# Fitting an Antibody to a Bacteroidales Nuclease-Like Domain

A tryptophan sits on a strand of the target, with tyrosines, charged side chains and a helix nearby. The target is the Phage-Barnase-EndoU-ColicinE5/D-RelE like nuclease 3 domain-containing protein from Bacteroidales, and the binder is an antibody Fv. Every structure and outcome here is computed, and none is measured.

Target sequence: MRFTVTNGIKMDVEVTKSDLKTIASKNTQDNRFNAFKNKLAQDIRGFIEKAKYEGWREVIPGKHPETAYFAYFSRELGEKAYLCIRKIKNTGLFKPYAIIDQKTFDAEITNLRK

Starting antibody: VH: QVQLVQSGAEVKKPGSSVKVSCKASGYNFTRYYINWVRQAPGQGLEYLGIIFALLGLYNYNEKFKGRVTITADKSTSTAYMELSSLRSEDTAVYYCARLNNYQLYVYKDESVWGQGTMVTVSS VL: DVVMTQSPLSLPVTLGQPASISCRSSQSVVRSYGKILLYWFQQRPGQSPRRLIYQASNRDSGVPDRFSGSGSGTDFTLKISRVEAEDVGVYYCMQADDFPFTFGQGTKLEIK

Backbone model:
Amino acid sequence: MRFTVTNGIKMDVEVTKSDLKTIASKNTQDNRFNAFKNKLAQDIRGFIEKAKYEGWREVIPGKHPETAYFAYFSRELGEKAYLCIRKIKNTGLFKPYAIIDQKTFDAEITNLRK
Amino acid sequence: QVQLVQSGAEVKKPGSSVKVSCKASGYNFTRYYINWVRQAPGQGLEYLGIIFALLGLYNYNEKFKGRVTITADKSTSTAYMELSSLRSEDTAVYYCARLNNYQLYVYKDESVWGQGTMVTVSS
Amino acid sequence: DVVMTQSPLSLPVTLGQPASISCRSSQSVVRSYGKILLYWFQQRPGQSPRRLIYQASNRDSGVPDRFSGSGSGTDFTLKISRVEAEDVGVYYCMQADDFPFTFGQGTKLEIK
Repeated sequence: MRFTVTNGIKMDVEVTKSDLKTIASKNTQDNRFNAFKNKLAQDIRGFIEKAKYEGWREVIPGKHPETAYFAYFSRELGEKAYLCIRKIKNTGLFKPYAIIDQKTFDAEITNLRK
Repeated sequence: QVQLVQSGAEVKKPGSSVKVSCKASGYNFTRYYINWVRQAPGQGLEYLGIIFALLGLYNYNEKFKGRVTITADKSTSTAYMELSSLRSEDTAVYYCARLNNYQLYVYKDESVWGQGTMVTVSS
Repeated sequence: DVVMTQSPLSLPVTLGQPASISCRSSQSVVRSYGKILLYWFQQRPGQSPRRLIYQASNRDSGVPDRFSGSGSGTDFTLKISRVEAEDVGVYYCMQADDFPFTFGQGTKLEIK
């Protein structure tokens, strides 16, 4: 599925079955959140359209050779959920990568500072 | 030295368009956000929009719905802001600026403002 | 839109005295990892604005140490410990947490 989203940021997004499997495989430590995240993955467009842009990060050297960068979006949905999305070098399309909770997001930021 | 240099003053009639340029030097243009801000005579600062050329990210203030277009030319390190359907209340000094940093876990950033471009809209 | 409210809007100060400018946001501008997207700018008469303080409390390069920023959540303060003649101008706070980014109304600092 492809669509264009304008939520302060114009993105051409593609969501495939492989993208959804990747999101499903990236569980947090919170099993209730993991069930919630899989429900959110059914409507990535709806998530992004109402999300706040949090920022971007570079790809770790030697990782994800097809990826130009990662960008993060958040929503407050009783608890905060973060969508990690990546831009593909060759196509310029954005593809969802993970949906994570606050604790996992904070841990990622901490580890990237190392 | 980090610098933003804008195009010269413009006098326009209502209903026309204006395009202001903002040339960056002294840094990697594509890796930093360019913000557009205006200031009507005797008034405060008003935010127009933002562009980040590396990521192709941009946003416009909905107050200007459909009238503002912000673009970038990577090869010349130049950002552009175009305002269409001009009205007398669009008379202002228009600024480009590097103000903020959204790279996660990076806190420090350098800032700079362009010198401003006066746009006068009169009959 | 996030509303940024400054007080006072006019601030006459005697040379050498301290000055304090308040900025309140209509919602928190603090990100969950502690990044505070609140900025202070100075605009001297006839000049472009310049950034003084980034992320609530960090001075930009070349900004004298008599300027300091503080606050978190929704309440922020810019302080000048000893006002000098060159400090005359208009001061603005800005939030960059929620788009569109918004400025306070401005505080005009004048020497008595």

HC and LC mark the antibody's heavy and light chains, each numbered sequentially. Every round applies its swaps to the template, the best design so far.

## Round 1: HC L104F

HC Leu104 in CDR-H3 lies against target Gly55, Trp56, Tyr72, Phe105 and Ile109, and shares a backbone hydrogen bond with Trp56. What does an aromatic ring do here?

Predicted binding is about the same, so the template stays. Phenylalanine keeps these contacts and adds target Glu54, suggesting room for a larger side chain.

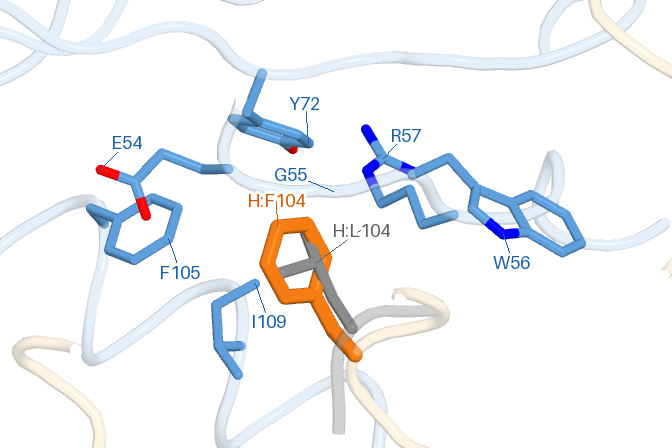
HC L104F, with the old side chain gray, the new one orange, and target residues including Trp56, Tyr72 and Phe105 blue. The close-ups each come from a single predicted structure, whose polar contacts are dashed; only those that persist from model to model count as bonds in the text.

## Round 2: HC L55F + HC Y102V

HC Leu55 in CDR-H2 touches target Trp56 and Tyr69, while HC Tyr102 in CDR-H3 meets target Tyr53 and pairs backbones with Trp56. What follows from enlarging one and shrinking the other?

The variant is a poorer predicted binder and is dropped. The phenylalanine retains only Tyr69, the valine merely grazes the strand, and HC Tyr33 loses its hydrogen bond to target Tyr53. A looser hold on the strand probably outweighs contacts gained elsewhere.

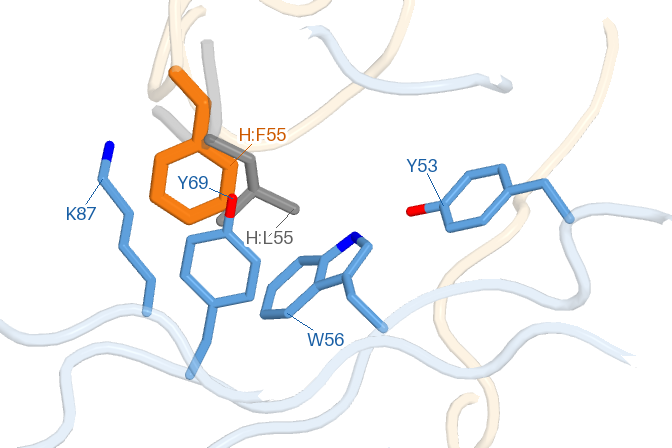
HC L55F beside target Tyr53, Trp56, Tyr69 and Lys87.

## Round 3: HC Y33F + LC D97L

HC Tyr33 in CDR-H1 hydrogen-bonds to target Tyr53, and LC Asp97 in CDR-L3 forms a salt bridge with target Lys52. How do nonpolar replacements fare?

Predicted binding is far weaker, and the template stands. The complex cannot be modelled reliably. Losing the hydroxyl, the carboxylate or both could be responsible.

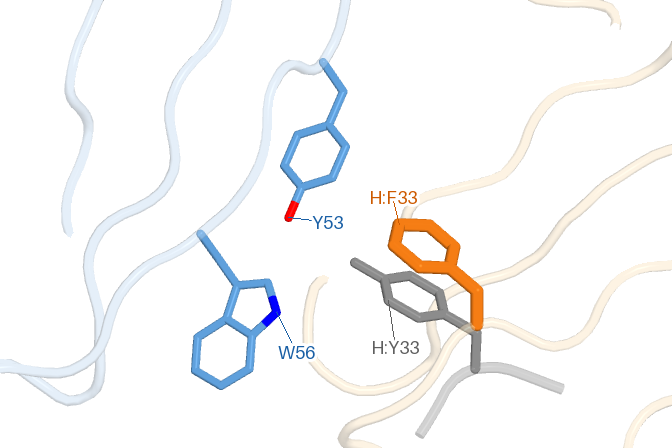
HC Y33F near target Tyr53 and Trp56.

## Round 4: LC R31V + LC S32K

In CDR-L1, LC Arg31 makes a salt bridge and a hydrogen bond with target Glu54, while LC Ser32 hydrogen-bonds to target Tyr82 and Gln102. What if the positive charge moves one position along?

This pair underperforms heavily in silico and is discarded, with no dependable placement on the target. Valine cannot pair with glutamate, and lysine may be too long for the serine's spot.

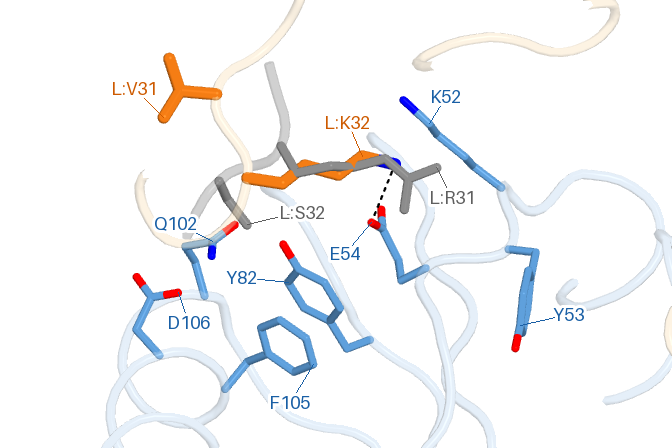
LC R31V + LC S32K with target Lys52, Glu54, Tyr82 and Gln102.

## Round 5: HC R31V + LC Y33V

HC Arg31 in CDR-H1 forms a salt bridge with target Glu58, and LC Tyr33 in CDR-L1 rests on target Phe105 in the helix. How does valine serve at both positions?

The result is a much poorer predicted binder, so neither swap is kept. Its binding geometry is uncertain. A charge pair and an aromatic contact are removed together, and either might matter.

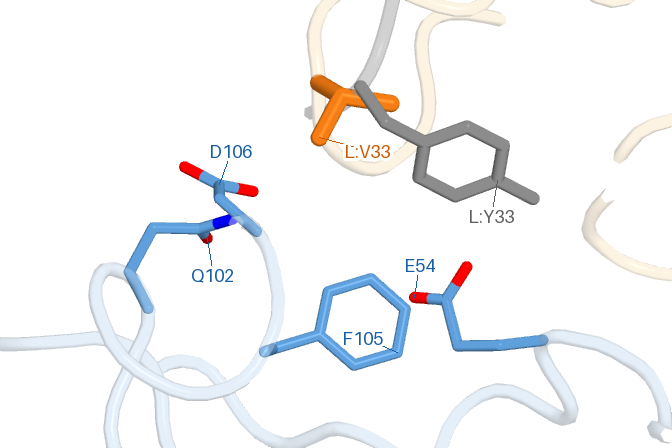
LC Y33V near target Glu54, Gln102, Phe105 and Asp106.

## Round 6: HC L55W + LC S32N

HC Leu55 contacts target Trp56 and Tyr69, and LC Ser32 bonds to target Tyr82 and Gln102. What happens when each grows but keeps its broad chemical character?

Predicted binding is much weaker, leaving the template unchanged. No trustworthy arrangement emerges. Crowding is plausible at either position, though no contacts are available to confirm it.

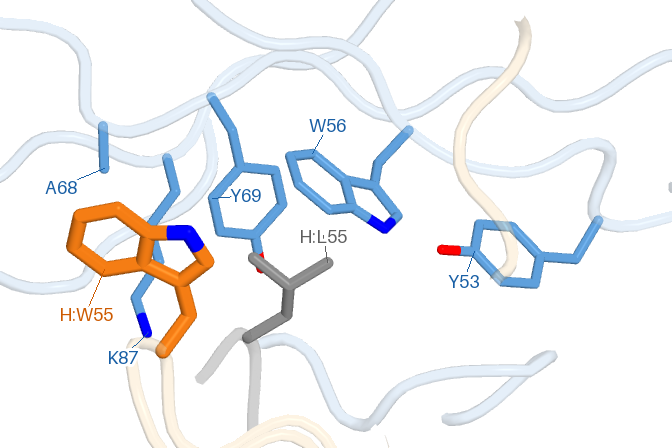
HC L55W among target Tyr53, Trp56, Tyr69 and Lys87.

## Round 7: LC R31T

LC Arg31 engages both the carboxylate and the backbone of target Glu54, but also lies near the positive target Lys52. How does a short, neutral threonine compare?

It underperforms by a wide margin in silico and is rejected. The model finds no convincing fit. This lone swap suggests that arginine's reach and pairing with Glu54 outweigh any repulsion from Lys52. Losing this arginine could also be enough to explain round 4.

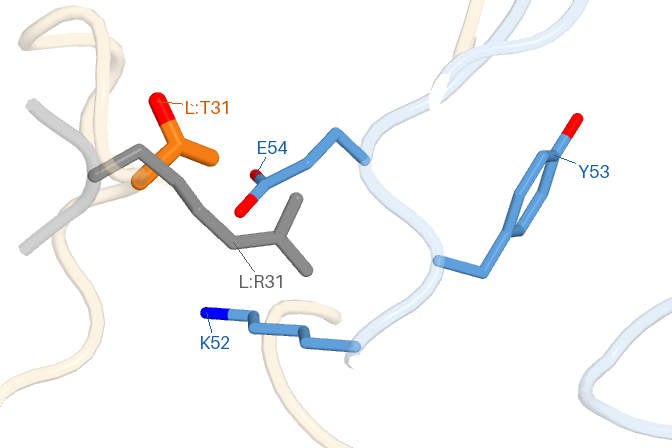
LC R31T beside target Lys52, Tyr53 and Glu54.

## Round 8: HC L55F + HC L57M

In CDR-H2, HC Leu55 meets target Trp56 and Tyr69, and HC Leu57 meets target Ile9 and Tyr53. What comes of exchanging both for other hydrophobic residues?

Predicted binding hardly changes, and the template is retained. Phenylalanine touches both of the leucine's partners, while methionine trades Tyr53 for target Gly8. Hydrogen bonds to target Gln102 and Arg113 disappear elsewhere. Tolerance of HC L55F here hints that HC Y102V is the costlier swap in round 2.

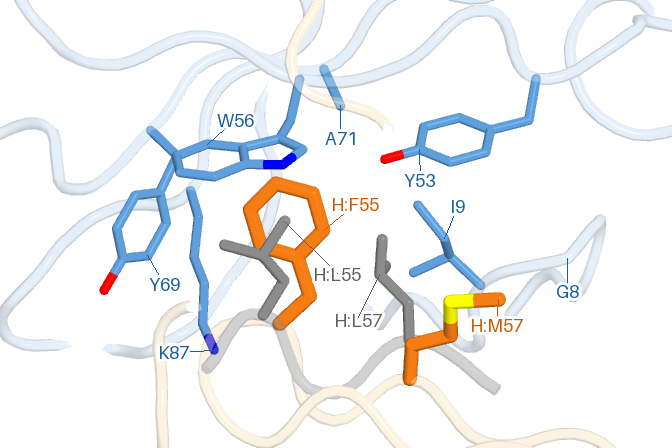
HC L55F + HC L57M with target Gly8, Ile9, Tyr53, Trp56 and Tyr69.

## Round 9: HC Q103N + HC Y105N

In CDR-H3, HC Gln103 leans on target Trp56, and HC Tyr105 lies along target Arg57, Leu112 and Arg113. What do two smaller asparagines bring?

The variant is a better predicted binder and becomes the template. HC Asn103 still touches Trp56, while HC Asn105 contacts target Glu58 and hydrogen-bonds to its backbone. That bond may secure the loop, even though HC Tyr107 loses its hydrogen bond to Arg113. Neither swap can be credited alone.

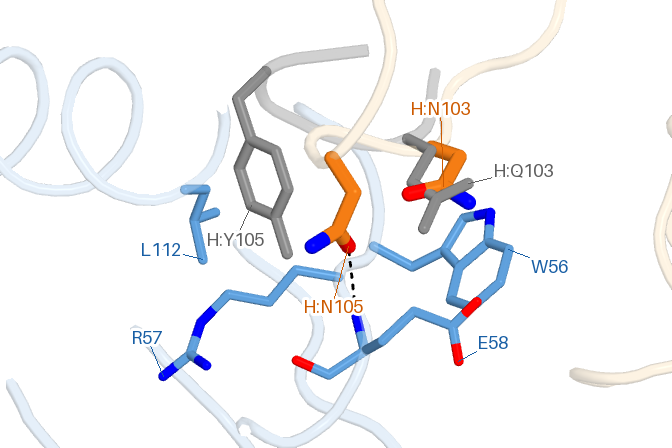
HC Q103N + HC Y105N near target Trp56, Arg57, Glu58 and Leu112, with the old binder laid onto the new pose.

## Round 10: HC Y102V + LC R31W

HC Tyr102 pairs backbones with target Trp56, and LC Arg31 bonds to target Glu54 while touching Lys52. Do valine and tryptophan suit these places?

Predicted binding is far weaker, so the round 9 template remains. The antibody's position is unresolved. Tryptophan offers bulk without the charge Glu54 appears to favor, and the valine may add to the loss.

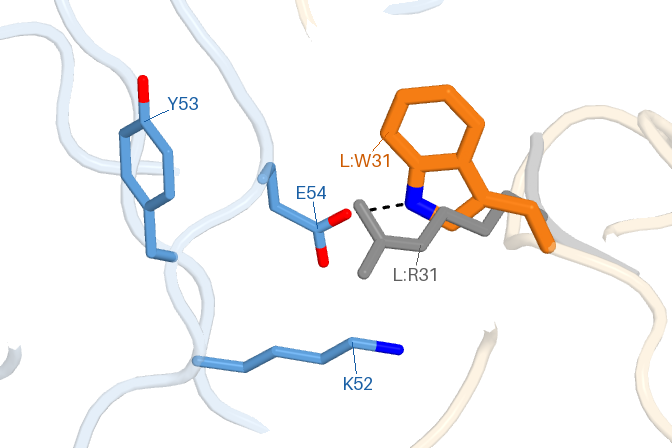
LC R31W next to target Lys52, Tyr53 and Glu54.

## Round 11: HC L57M + HC N103D

HC Leu57 sits against target Ile9 and Tyr53, and HC Asn103 against target Trp56. What is the effect of a more flexible side chain at the first and a negative charge at the second?

The pair underperforms in silico and is set aside. Both new residues keep the same partners, so the contacts do not explain the decline. One possibility is the cost of partly burying a carboxylate against tryptophan.

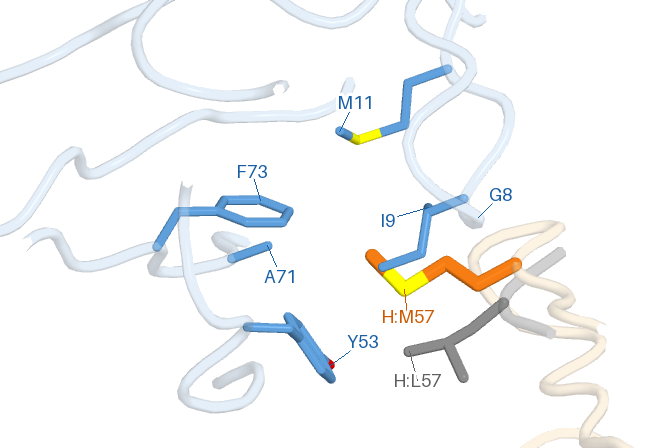
HC L57M among target Ile9, Met11, Tyr53 and Phe73.

## Round 12: HC R31K

HC Arg31 forms a salt bridge with target Glu58. Does the kind of positive side chain matter?

The two designs perform about equally in silico, and arginine stays. Lysine preserves the salt bridge and also touches target Trp56, suggesting that either positive residue can serve.

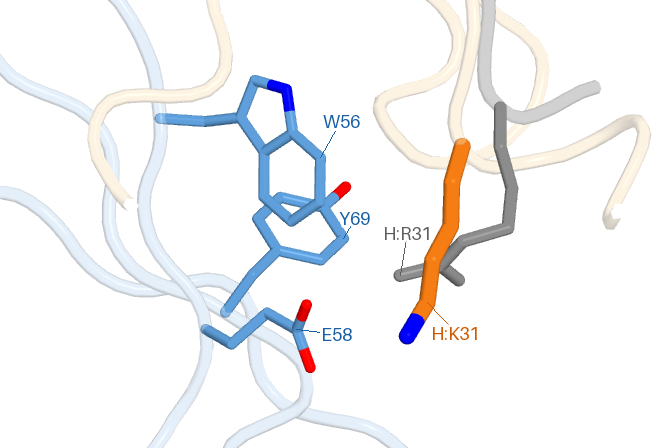
HC R31K with target Trp56, Glu58 and Tyr69.

## Round 13: HC L104F

In the current template, HC Leu104 touches target Gly55, Trp56, Tyr72 and Ile109, and its backbone bonds to target Trp56 and Arg113. How does phenylalanine fare between the two asparagines?

Predicted binding is stronger, and the swap joins the template. The residue gains target Glu54 and Phe105, keeps the Trp56 bond and gives up the one to Arg113. HC Leu55 also reaches target Tyr53 and Phe94. The ring probably fills the space between strand and helix more fully. Since the same swap is neutral in round 1, its benefit seems to depend on the neighboring loop residues.

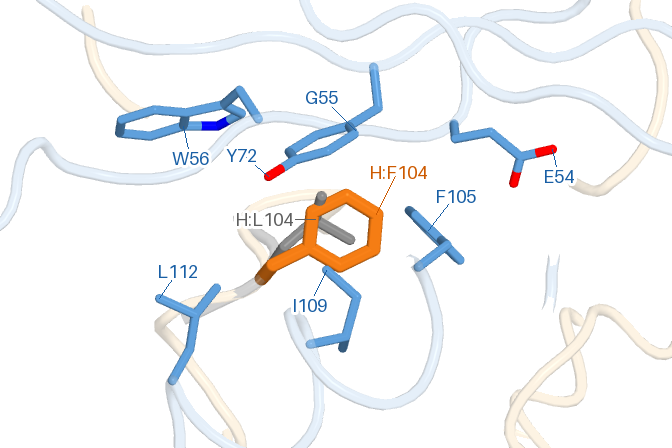
HC L104F amid target Glu54, Trp56, Tyr72, Phe105 and Ile109.

## Round 14: HC F104A + LC R31L

HC Phe104 spans from target Trp56 and Tyr72 to Phe105 and Ile109, while LC Arg31 pairs with target Glu54. What do alanine and leucine make of these sites?

They give a far poorer predicted binder, which is not carried forward. No binding mode is reliably defined. Alanine probably leaves a cavity, but round 7 suggests that removing the arginine could suffice.

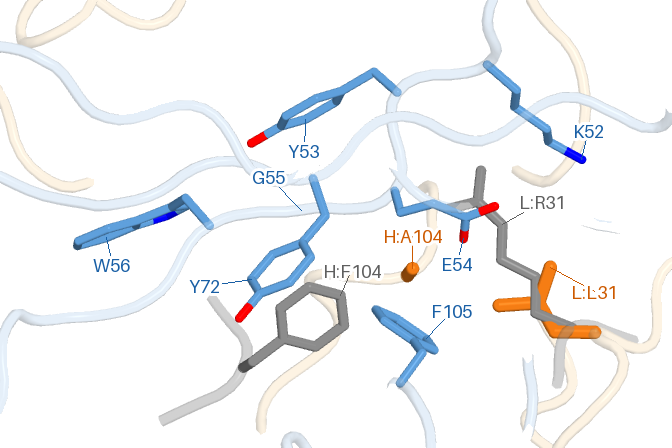
HC F104A + LC R31L laid onto the earlier design's pose, near target Lys52, Glu54, Trp56, Tyr72 and Phe105.

## Round 15: HC L57M

HC Leu57 still contacts target Ile9 and Tyr53. What does methionine do on its own?

Predicted binding is essentially unchanged, so leucine remains. Methionine reaches the same partners. This points toward HC N103D as the liability in round 11, although the template has changed since then.

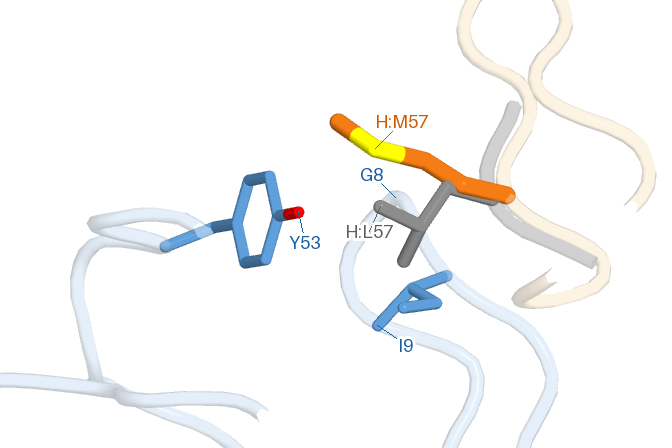
HC L57M beside target Gly8, Ile9 and Tyr53.

## Round 16: HC F104M

HC Phe104 touches target Glu54, Gly55, Trp56, Tyr72, Phe105 and Ile109. How does a flexible hydrophobic chain compare with the ring?

Methionine underperforms sharply in silico, and phenylalanine is kept. All those contacts persist and the backbone gains a hydrogen bond to target Arg113, so the local contacts do not explain the drop. Elsewhere, LC Arg31 loses its bond to the Glu54 backbone. An unbranched chain may brace this region less well than either leucine or phenylalanine.

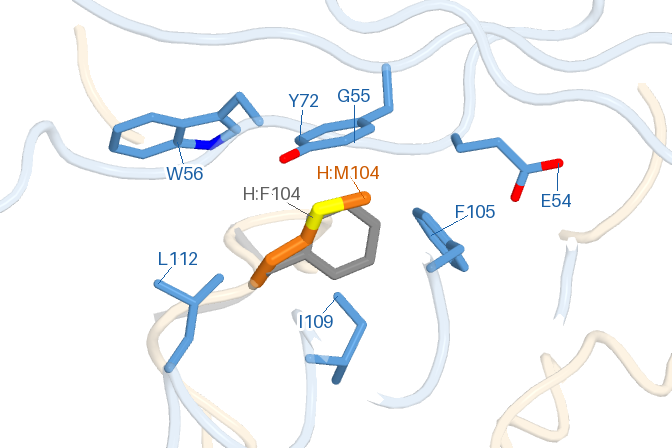
HC F104M among target Glu54, Trp56, Tyr72, Phe105 and Ile109.

## The resulting design

The best design carries HC Q103N + HC L104F + HC Y105N, from rounds 9 and 13. It is a far better predicted binder than the starting antibody, and its interface is modelled with moderate confidence.

Final antibody: VH: QVQLVQSGAEVKKPGSSVKVSCKASGYNFTRYYINWVRQAPGQGLEYLGIIFALLGLYNYNEKFKGRVTITADKSTSTAYMELSSLRSEDTAVYYCARLNNYNFNVYKDESVWGQGTMVTVSS VL: DVVMTQSPLSLPVTLGQPASISCRSSQSVVRSYGKILLYWFQQRPGQSPRRLIYQASNRDSGVPDRFSGSGSGTDFTLKISRVEAEDVGVYYCMQADDFPFTFGQGTKLEIK

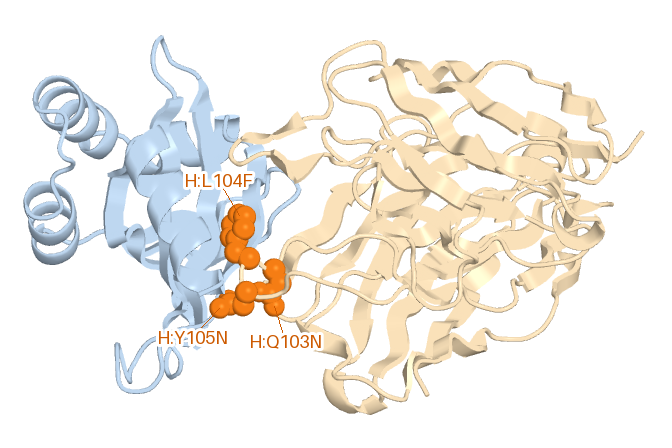
The whole final complex, with the target pale blue, the binder pale orange and the side chains that differ from the start as orange spheres.

## What this target wants

The predictions favor a CDR-H3 that runs along the target strand, with HC Tyr102 and HC Phe104 bonding to the backbone of target Trp56. Phenylalanine does best at HC 104 when flanked by small, neutral asparagines, with HC Asn105 bonding to the backbone of target Glu58.

Around this core, the models favor complementary charges: LC Arg31 for target Glu54, and arginine or lysine at HC 31 for target Glu58. Paired swaps give weaker support for keeping LC Asp97 opposite target Lys52, HC Tyr33 at target Tyr53, LC Ser32 at target Gln102 and LC Tyr33 on target Phe105. HC 55 and HC 57 suit hydrophobic residues, with phenylalanine and methionine tolerated, respectively, in place of leucine.

The predictions argue most directly against removing LC Arg31 or placing methionine at HC 104. Alanine at HC 104, valine at HC 102, aspartate at HC 103 and tryptophan at HC 55 also look unfavorable, though each is tested only alongside another swap.